Nanobody variants against aminodeoxychorismate/anthranilate synthase component 2

A surface that mixes nonpolar side chains with charged and polar loops poses a chemical problem: a binder has to cover the first kind of group while compensating for any water it strips from the second. This site on bacterial aminodeoxychorismate/anthranilate synthase component 2 is such a surface, and the binder is a 124-residue nanobody. All structures and changes in binding described here are computed predictions, not measurements.

Target sequence: MFLLIDNFDSFTFNLVQAFQQLGADPVVIRNDREKVLELAGSGELERVCLSPGPSNPQNAGFCLEFLARLPKEVPVLGVCLGHQTLGHFAGAPVKRAERIMHGKTSEVFHEGQSVFKGLPSPFTVCRYHSLIVPAEKAADRIEVTARTDQGEVMGLQYKDRPWHGVQFHPESILTPEGPKLLQNFLNIKG

Starting nanobody: EVQLVESGGGVVQPGRSLRLSCAASGFTIMLFFMHWVRQAPGKGLEWIGNIDLMGTAYYNPSLKSLVTISRDDSTNTLYLQMNSLRAEDTAIYYCARKAPGADYGEDFSEFDYWGKGTLVTVSS

A model of the two together, with the target as the first chain:
């Protein structure tokens, strides 16, 4: 099962549609359903996506409890709020960004690791966020996989499990290389 | 309303063990970074250790061999196990919560809620 936890994102349908266009079939469950916690320990999950959404990781329903129960070998992609939730779970701060971005683009630099494999560096991404994760503050657990030219963290990866986060929106039409990133995630095996 | 209530303090002889509890209410304890801090008579605050969301504890290197931090999520309770107690372990022991959005580190200015503390006196 490919589980997508819906954090009440206004554009969750766009993320689901992006995966469906790549031949994936995510099962969508809202973050406030106890079913997500039951699935974490079921052995049925092949991969998980944590959607964008409003607010902050402490108010993302069962997402943090789900991560605490999920077997570490199960691949995870966190998008925007999902990225911030993964950062917080690893011990990184989640703080107000110096630049608040609402539907604006940035160039993102990376070295082609994990979900960035084969993508150009830099590449254009769409951003919709007021919070940012300085992931280097939890360097014993996670590493920074992408940044803007101003040093803003745009990607993270766990060191001991296939858990990945991106602060930007790969499902947006303003992220033209987004489908390649999502395909890279789908190619990760647990 | 967020509350933290420590218990289990008292008078104990040197070499003995003691377990402190911190009952949390008004929030789910496993969603936050929780810390133990102590203050000996006439001294400043000394960080003892914390526990992260994964249940992994980190300790002040000077105390690592003497203490164990654990968390029971079903009772929403944080614990501090102290072993081989010494007179210098006499202190008020506090549990504290790290503010939302802060990292798991030991910066006391980022603690948003503190318990009232429980006194441990190690005396022969």
């Amino acid at each position: 099962m490919f589980l997508l936890i819906d954090n009440f994102d206004s554009f969750t349908f766009n993320l689901v549609q992006a995966f469906q266009q790549l031949g994936a079939d995510p099962v969508v469950i809202r973050n406030d359903r106890e079913k997500v916690l039951e699935l974490a320990g079921s052995g049925e999950l092949e991969r998980v996506c944590l959607s964008p959404g409003p607010s902050n990781p402490q108010n993302a329903g069962f997402c943090l409890e789900f991560l605490a129960r999920l077997p570490k070998e199960v691949p995870v992609l966190g998008v925007c709020l999902g990225h911030q939730t993964l950062g917080h779970f690893a011990g990184a701060p989640v703080k107000r960004a110096e630049r608040i971005m609402h539907g604006k683009t940035s160039e993102v630099f990376h070295e082609g690791q994990s979900v960035f494999k084969g993508l150009p560096s830099p590449f254009t991404v769409c951003r919709y966020h007021s919070l940012i994760v300085p992931a280097e503050k939890a360097a014993d657990r996670i590493e920074v996989t992408a940044r803007t030219d101003q040093g803003e963290v745009m990607g993270l990866q766990y060191k001991d499990r296939p858990w990945h986060g991106v602060q930007f929106h790969p499902e947006s039409i303003l992220t033209p290389e987004g489908p390649k990133l999502l395909q890279n995630f789908l190619n990760i095996k647990g | 309303e967020v509350q933290l209530v420590e218990s289990g303090g008292g008078v104990v002889q040197p070499g003995r063990s003691l377990r402190l509890s911190c009952a949390a209410s008004g929030f789910t304890i496993m969603l936050f970074f929780m810390h133990w801090v102590r203050q000996a008579p006439g001294k400043g605050l000394e960080w003892i250790g914390n526990i992260d969301l994964m249940g992994t504890a980190y300790y002040n290197p000077s105390l690592k061999s003497l203490v164990t931090i654990s968390r029971d999520d079903s009772t929403n309770t944080l614990y501090l196990q102290m072993n081989s107690l010494r007179a210098e372990d006499t202190a008020i022991y506090y549990c504290a919560r790290k503010a939302p959005g802060a990292d798991y580190g030991e910066d006391f200015s980022e603690f948003d809620y503190w318990g009232k503390g429980t006194l441990v006196t190690v005396s022969s």

Residues are numbered sequentially along each chain, not by an antibody scheme. Each mutant is made from the best design so far and compared with it.

1. Q: Briefly, Y104S and binding? A: It is predicted to improve it. In CDR3, Y104 lies against target G91, shares a backbone hydrogen bond with it, and also hydrogen-bonds to target D140. Serine keeps the G91 interactions and gives up the bond to D140. The ring therefore seems dispensable, although the contacts do not explain why losing it helps. Y104S is carried forward.

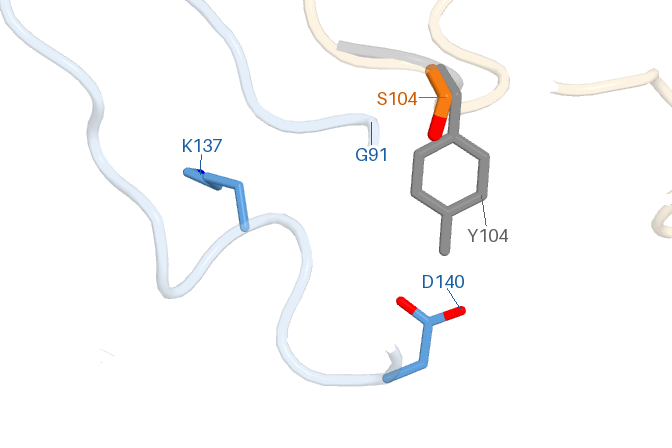
Y104S beside target G91, K137 and D140, with the old side chain gray, the new one orange and target residues blue. In every panel, a dashed line is a polar contact in that particular model; only those that persist from model to model count as bonds in the text.

2. Q: True or false: with L31T, the nanobody is expected to bind less well than the best design so far. A: False; it is predicted to bind better. Like leucine, threonine at this CDR1 position touches target L64 and hydrogen-bonds through its backbone to target H88. The binder's neighboring M30 now reaches L64 too, perhaps because the shorter side chain lets the loop settle closer. L31T is kept alongside Y104S.

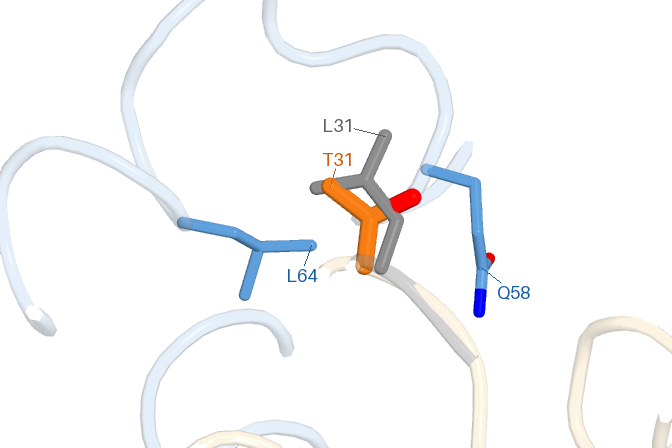
L31T with target Q58 and L64.

3. Q: Should I prioritize L53I when choosing which binders to make? A: No; predicted binding falls. L53 in CDR2 rests against target L64 and F89. Isoleucine keeps both and adds target H88, so no missing contact explains the result. Branching nearer the backbone may fit this nonpolar patch less comfortably. Leucine stays.

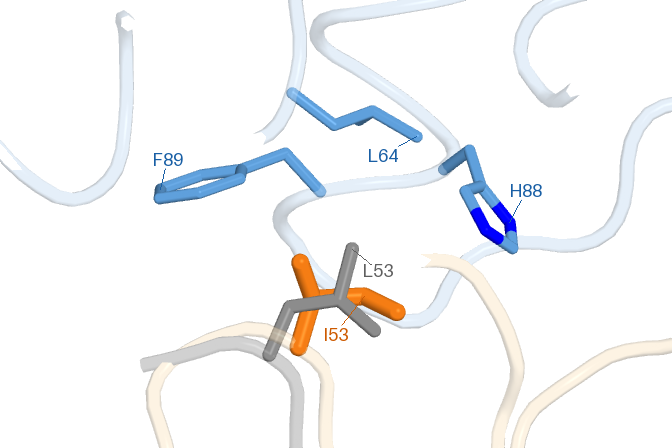
L53I among target L64, H88 and F89.

4. Q: What does S104R do to the interaction with the target? A: Nothing notable; the modelled interaction holds. Serine's backbone bond to target G91 gives way to a hydrogen bond with the backbone of target A90 and a salt bridge to target D140. The arginine also comes close to the like charge of target R141, so gains and costs may cancel. S104 is retained.

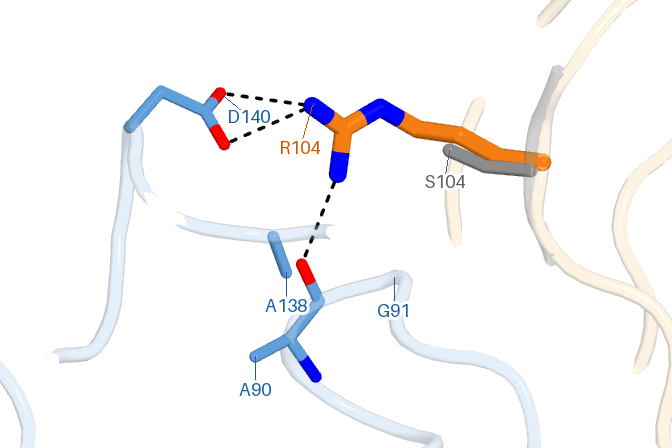
S104R near target A90, G91, A138 and D140.

5. Q: Does D52W impair binding to the target? A: Yes, predicted binding is severely impaired. D52 in CDR2 forms a salt bridge with target R141. The mutant cannot be placed reliably on the target, so its contacts are unknown. A likely reading is that tryptophan removes the arginine's charge partner and adds bulk that is hard to accommodate. Aspartate stays.

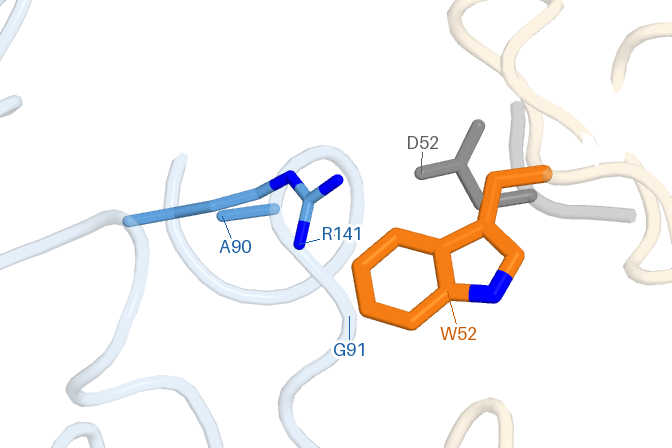
D52W with target A90, G91 and R141.

6. Q: In short, how does T31D affect binding? A: It greatly impairs predicted binding. Aspartate still touches target L64 and keeps the backbone bond to target H88, so the contacts alone do not account for the drop. Plausibly, a carboxylate pressed against leucine sheds water without receiving a charged partner in return. T31 remains.

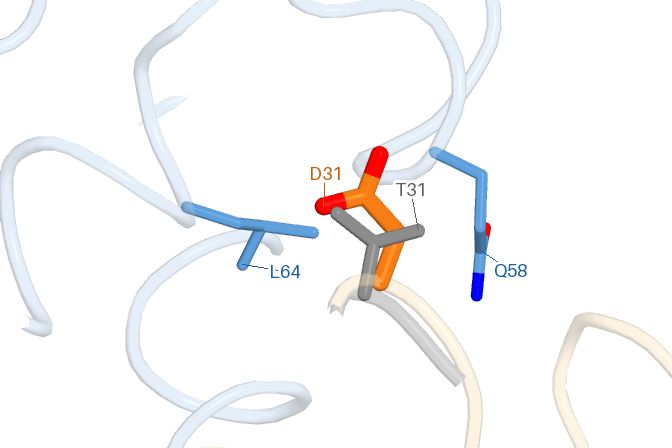
T31D beside target Q58 and L64.

7. Q: True or false: with P100Y, the nanobody is no longer expected to bind as well. A: True, computed binding is weaker. P100 in CDR3 only grazes target Q58, whereas tyrosine hydrogen-bonds to target N56 and lies against target Q58, H88 and V94. Binder T28 gains contact with target E65, and the backbones of binder T31 and A99 bond to Q58. However, T31 loses its bond to H88, binder G101 its backbone bond to V94, and binder D103 its contact with target P93. The ring appears to displace interactions worth more than those it brings, and is not kept.

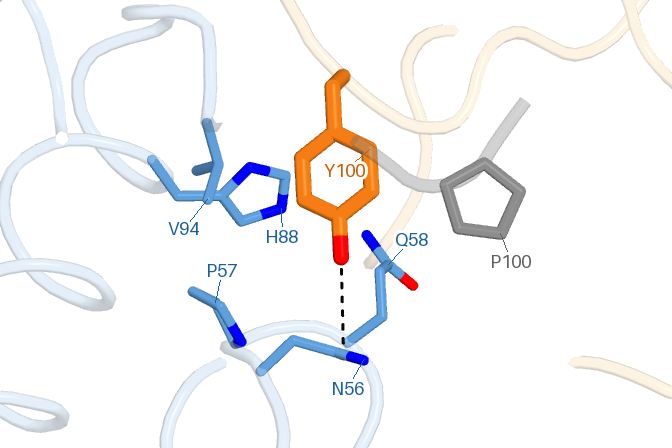
P100Y with target N56, P57, Q58, H88 and V94, the old binder laid onto the new pose.

8. Q: Does F33P/Y58E deserve priority for production? A: No, deprioritize it; expected binding falls. F33 in CDR1 covers target H88 and G91, while proline scarcely reaches H88. Y58 in CDR2 hydrogen-bonds to target R141, while glutamate finds no lasting partner despite its complementary charge. CDR3 also loses its backbone bonds to target G91 and V94 and its contact with target P93. The loss cannot be divided between the two changes, and neither is kept.

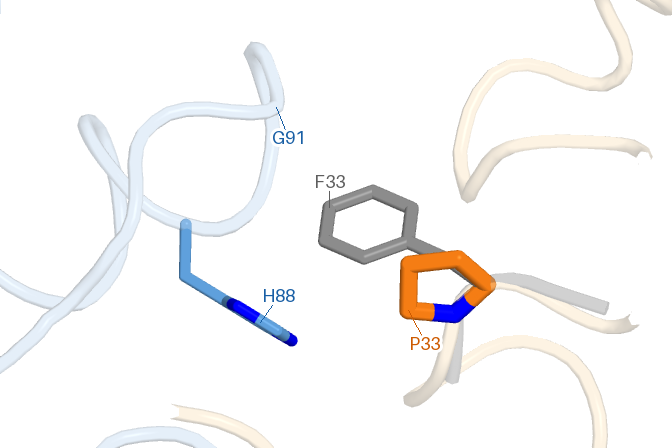
The F33P change with target H88 and G91.

9. Q: What does F33N do to the interaction? A: It loosens the modelled interaction greatly. The phenyl ring's packing against target H88 and G91 disappears, and asparagine makes no stable contact in its place. Binder S104 also loses its backbone bond to G91, suggesting that the ring both covers the target and helps position CDR3. F33 stays.

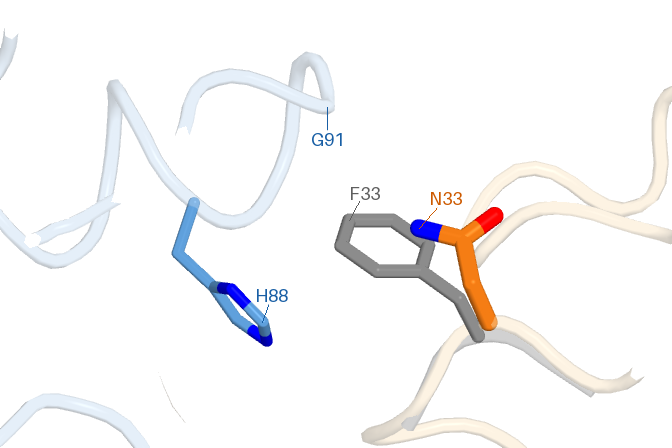
F33N beside target H88 and G91.

10. Q: Does T28K impair binding? A: No; predicted binding is left about the same. T28 in CDR1 just brushes target E65, whereas lysine lies along it and forms a salt bridge. An ion pair at the edge of an interface may earn little, since water competes for both charges and the lysine must give up flexibility. The change is not carried forward.

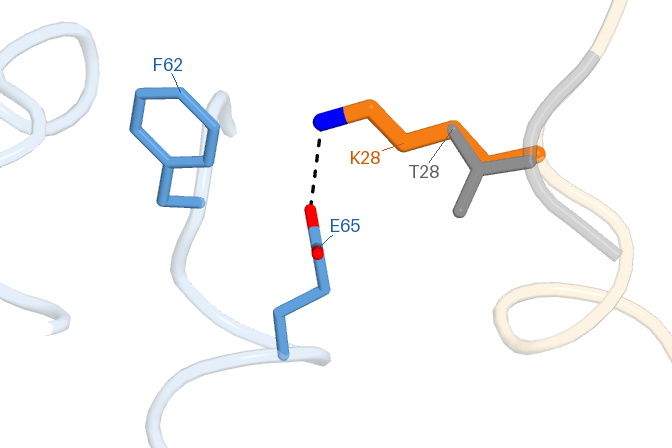
T28K near target F62 and E65.

11. Q: Briefly, L53I/A102F and binding? A: The pair is predicted to impair it severely. Binder I53 touches target H88 and F89 but lacks leucine's contact with target L64. In CDR3, A102 skims target A92 and P93, and the larger phenylalanine skims only P93. The loop's backbone bonds to target G91 and V94 are lost. L53I alone costs less, so A102F probably adds harm, at least in this combination. Both are dropped.

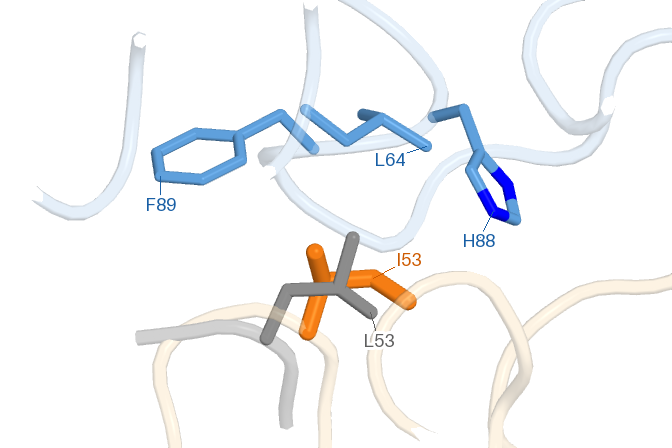
The L53I change with target L64, H88 and F89.

12. Q: True or false: G101P leaves predicted binding below that of the best design so far. A: True, far below. G101 in CDR3 makes a backbone-to-backbone hydrogen bond with target V94; proline touches target L131 instead. The bonds from binder Y58 to target R141 and binder S104 to target G91 also go, and new contacts with target E65 and H88 do not compensate. Proline has no amide hydrogen and restricts the backbone, either of which could spoil the pairing. Glycine stays.

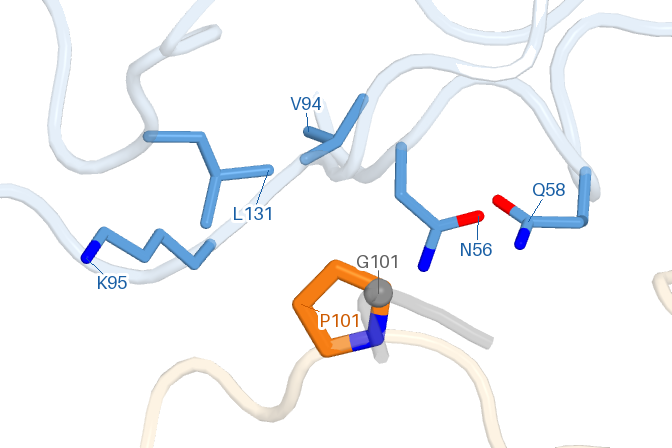
G101P with target N56, Q58, V94, K95 and L131, the old binder laid onto the new pose.

13. Q: Should M54W move up the list of binders to make? A: No; computed binding falls. M54 in CDR2 nestles against target F89, R141 and Y158. Tryptophan keeps these, reaches target R161 and bonds to the F89 backbone. Yet binder Y58 loses its bond to R141, and binder S104 its bond to target G91. The rigid ring may shift the interface where flexible methionine adapts to it. M54 is retained.

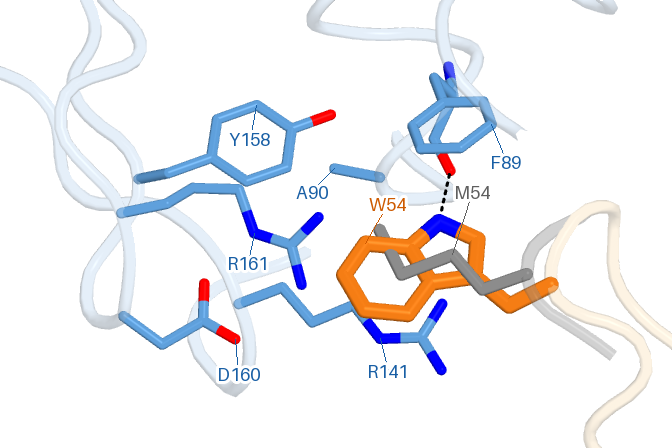
M54W among target F89, A90, R141, Y158, D160 and R161.

14. Q: What happens to the interaction with F33N/D103Y? A: It is predicted to loosen greatly. D103 in CDR3 touches target P93, and tyrosine adds packing against target A92 and a hydrogen bond to its backbone. Binder N33, however, again has no lasting contact, and the binder's backbone bonds to target H88, G91 and V94 disappear. F33N alone causes a large drop, which D103Y does not rescue; the effect of D103Y by itself is unknown. Neither is kept.

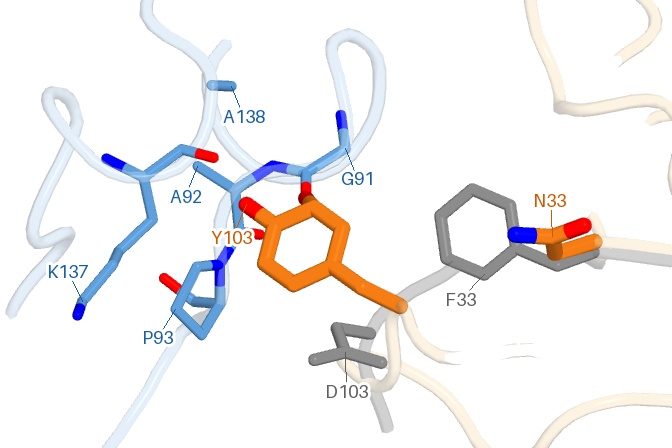
F33N/D103Y with target G91, A92, P93, K137 and A138, the old binder laid onto the new pose.

15. Q: Is binding impaired by T31G? A: Yes, the predicted loss is large. Glycine preserves the backbone bond to target H88 but has no side chain to meet target L64. Binder T56 also loses its hydrogen bond to target R141. The missing packing, perhaps together with a more mobile CDR1, is a plausible cause. Threonine stays.

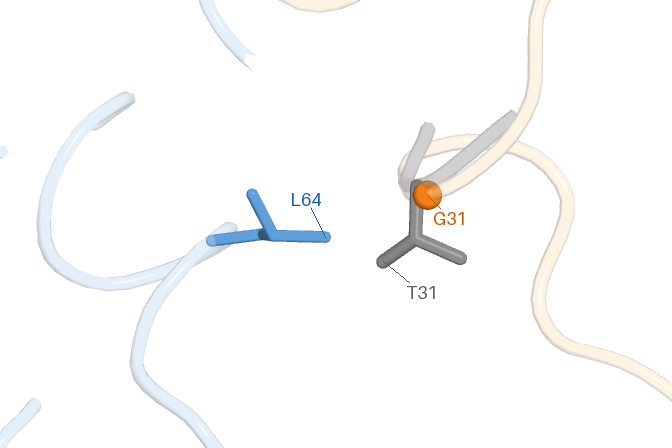
T31G beside target L64.

16. Q: L53S and binding? A: Predicted binding is much impaired. Serine still touches target F89 and hydrogen-bonds to target H88, but lets go of target L64. New contacts elsewhere, with target Q58 and R141, do not make up the difference. A small hydroxyl group seems a poor substitute for leucine's hydrocarbon against two nonpolar side chains. L53 remains.

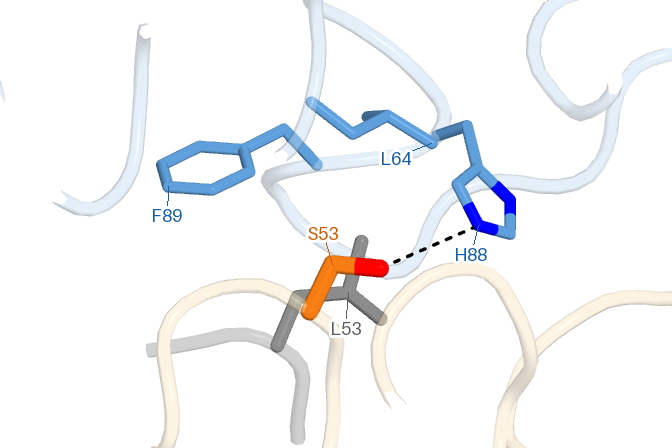
L53S among target L64, H88 and F89.

17. Q: True or false: with F32N, the nanobody is expected to bind less well. A: True, modelled binding weakens. F32 in CDR1 lies against target Q58, which asparagine hardly reaches. Although glutamine is polar, its methylenes and flat amide offer a packing surface that a broad ring probably uses better than a short amide does. F32 is retained.

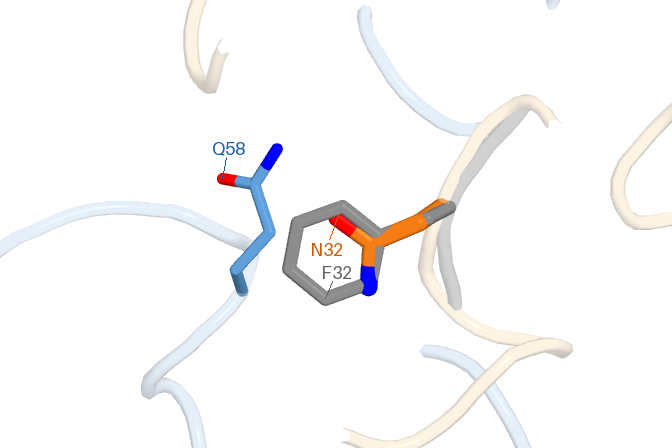
F32N with target Q58.

18. Q: Should I prioritize P100I/E106D? A: Yes; predicted binding rises. Where binder P100 only brushes target Q58, isoleucine packs against both target N56 and Q58, without the losses elsewhere that accompany tyrosine. Position 106, also in CDR3, has no stable target contact with either acid. The added packing is the more visible explanation, but neither change is tested alone, so neither can take the credit. Both are kept.

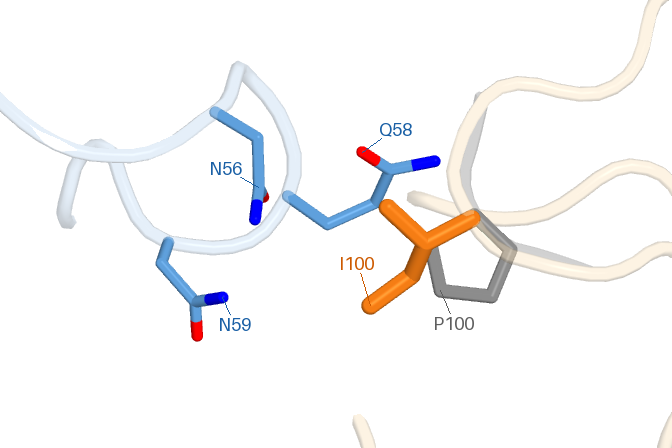
The P100I change with target N56, Q58 and N59.

The best design overall is L31T/P100I/Y104S/E106D. It is predicted to bind far better than the starting nanobody, and its interface is modelled with confidence.

Final sequence: EVQLVESGGGVVQPGRSLRLSCAASGFTIMTFFMHWVRQAPGKGLEWIGNIDLMGTAYYNPSLKSLVTISRDDSTNTLYLQMNSLRAEDTAIYYCARKAIGADSGDDFSEFDYWGKGTLVTVSS

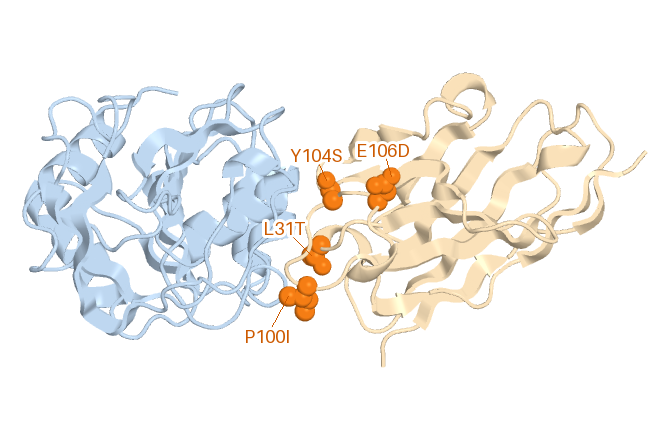
The whole final complex, with the target pale blue, the binder pale orange and side chains that differ from the start as orange spheres.

Against the target's helical residues L64, H88 and F89, the predictions favor closely fitted, uncharged side chains on the binder: threonine at 31, a phenyl ring at 33, leucine at 53 and flexible methionine at 54. Target R141 is best served, among these variants, by binder D52, with hydrogen bonds from T56 and Y58. Near target Q58, they favor binder F32 and isoleucine at 100, the latter tested only with D106. In CDR3, glycine at 101 and serine at 104 suit backbone pairing with target V94 and G91.

The predictions argue against an acid or glycine at binder position 31, small polar replacements at 32, 33 or 53, isoleucine at 53, proline at 101, and large rings at 52, 54 or 100. Added salt bridges from 28 or 104 bring no notable gain. New contacts are expected to be a poor trade when they displace the binder's existing packing and backbone hydrogen bonds.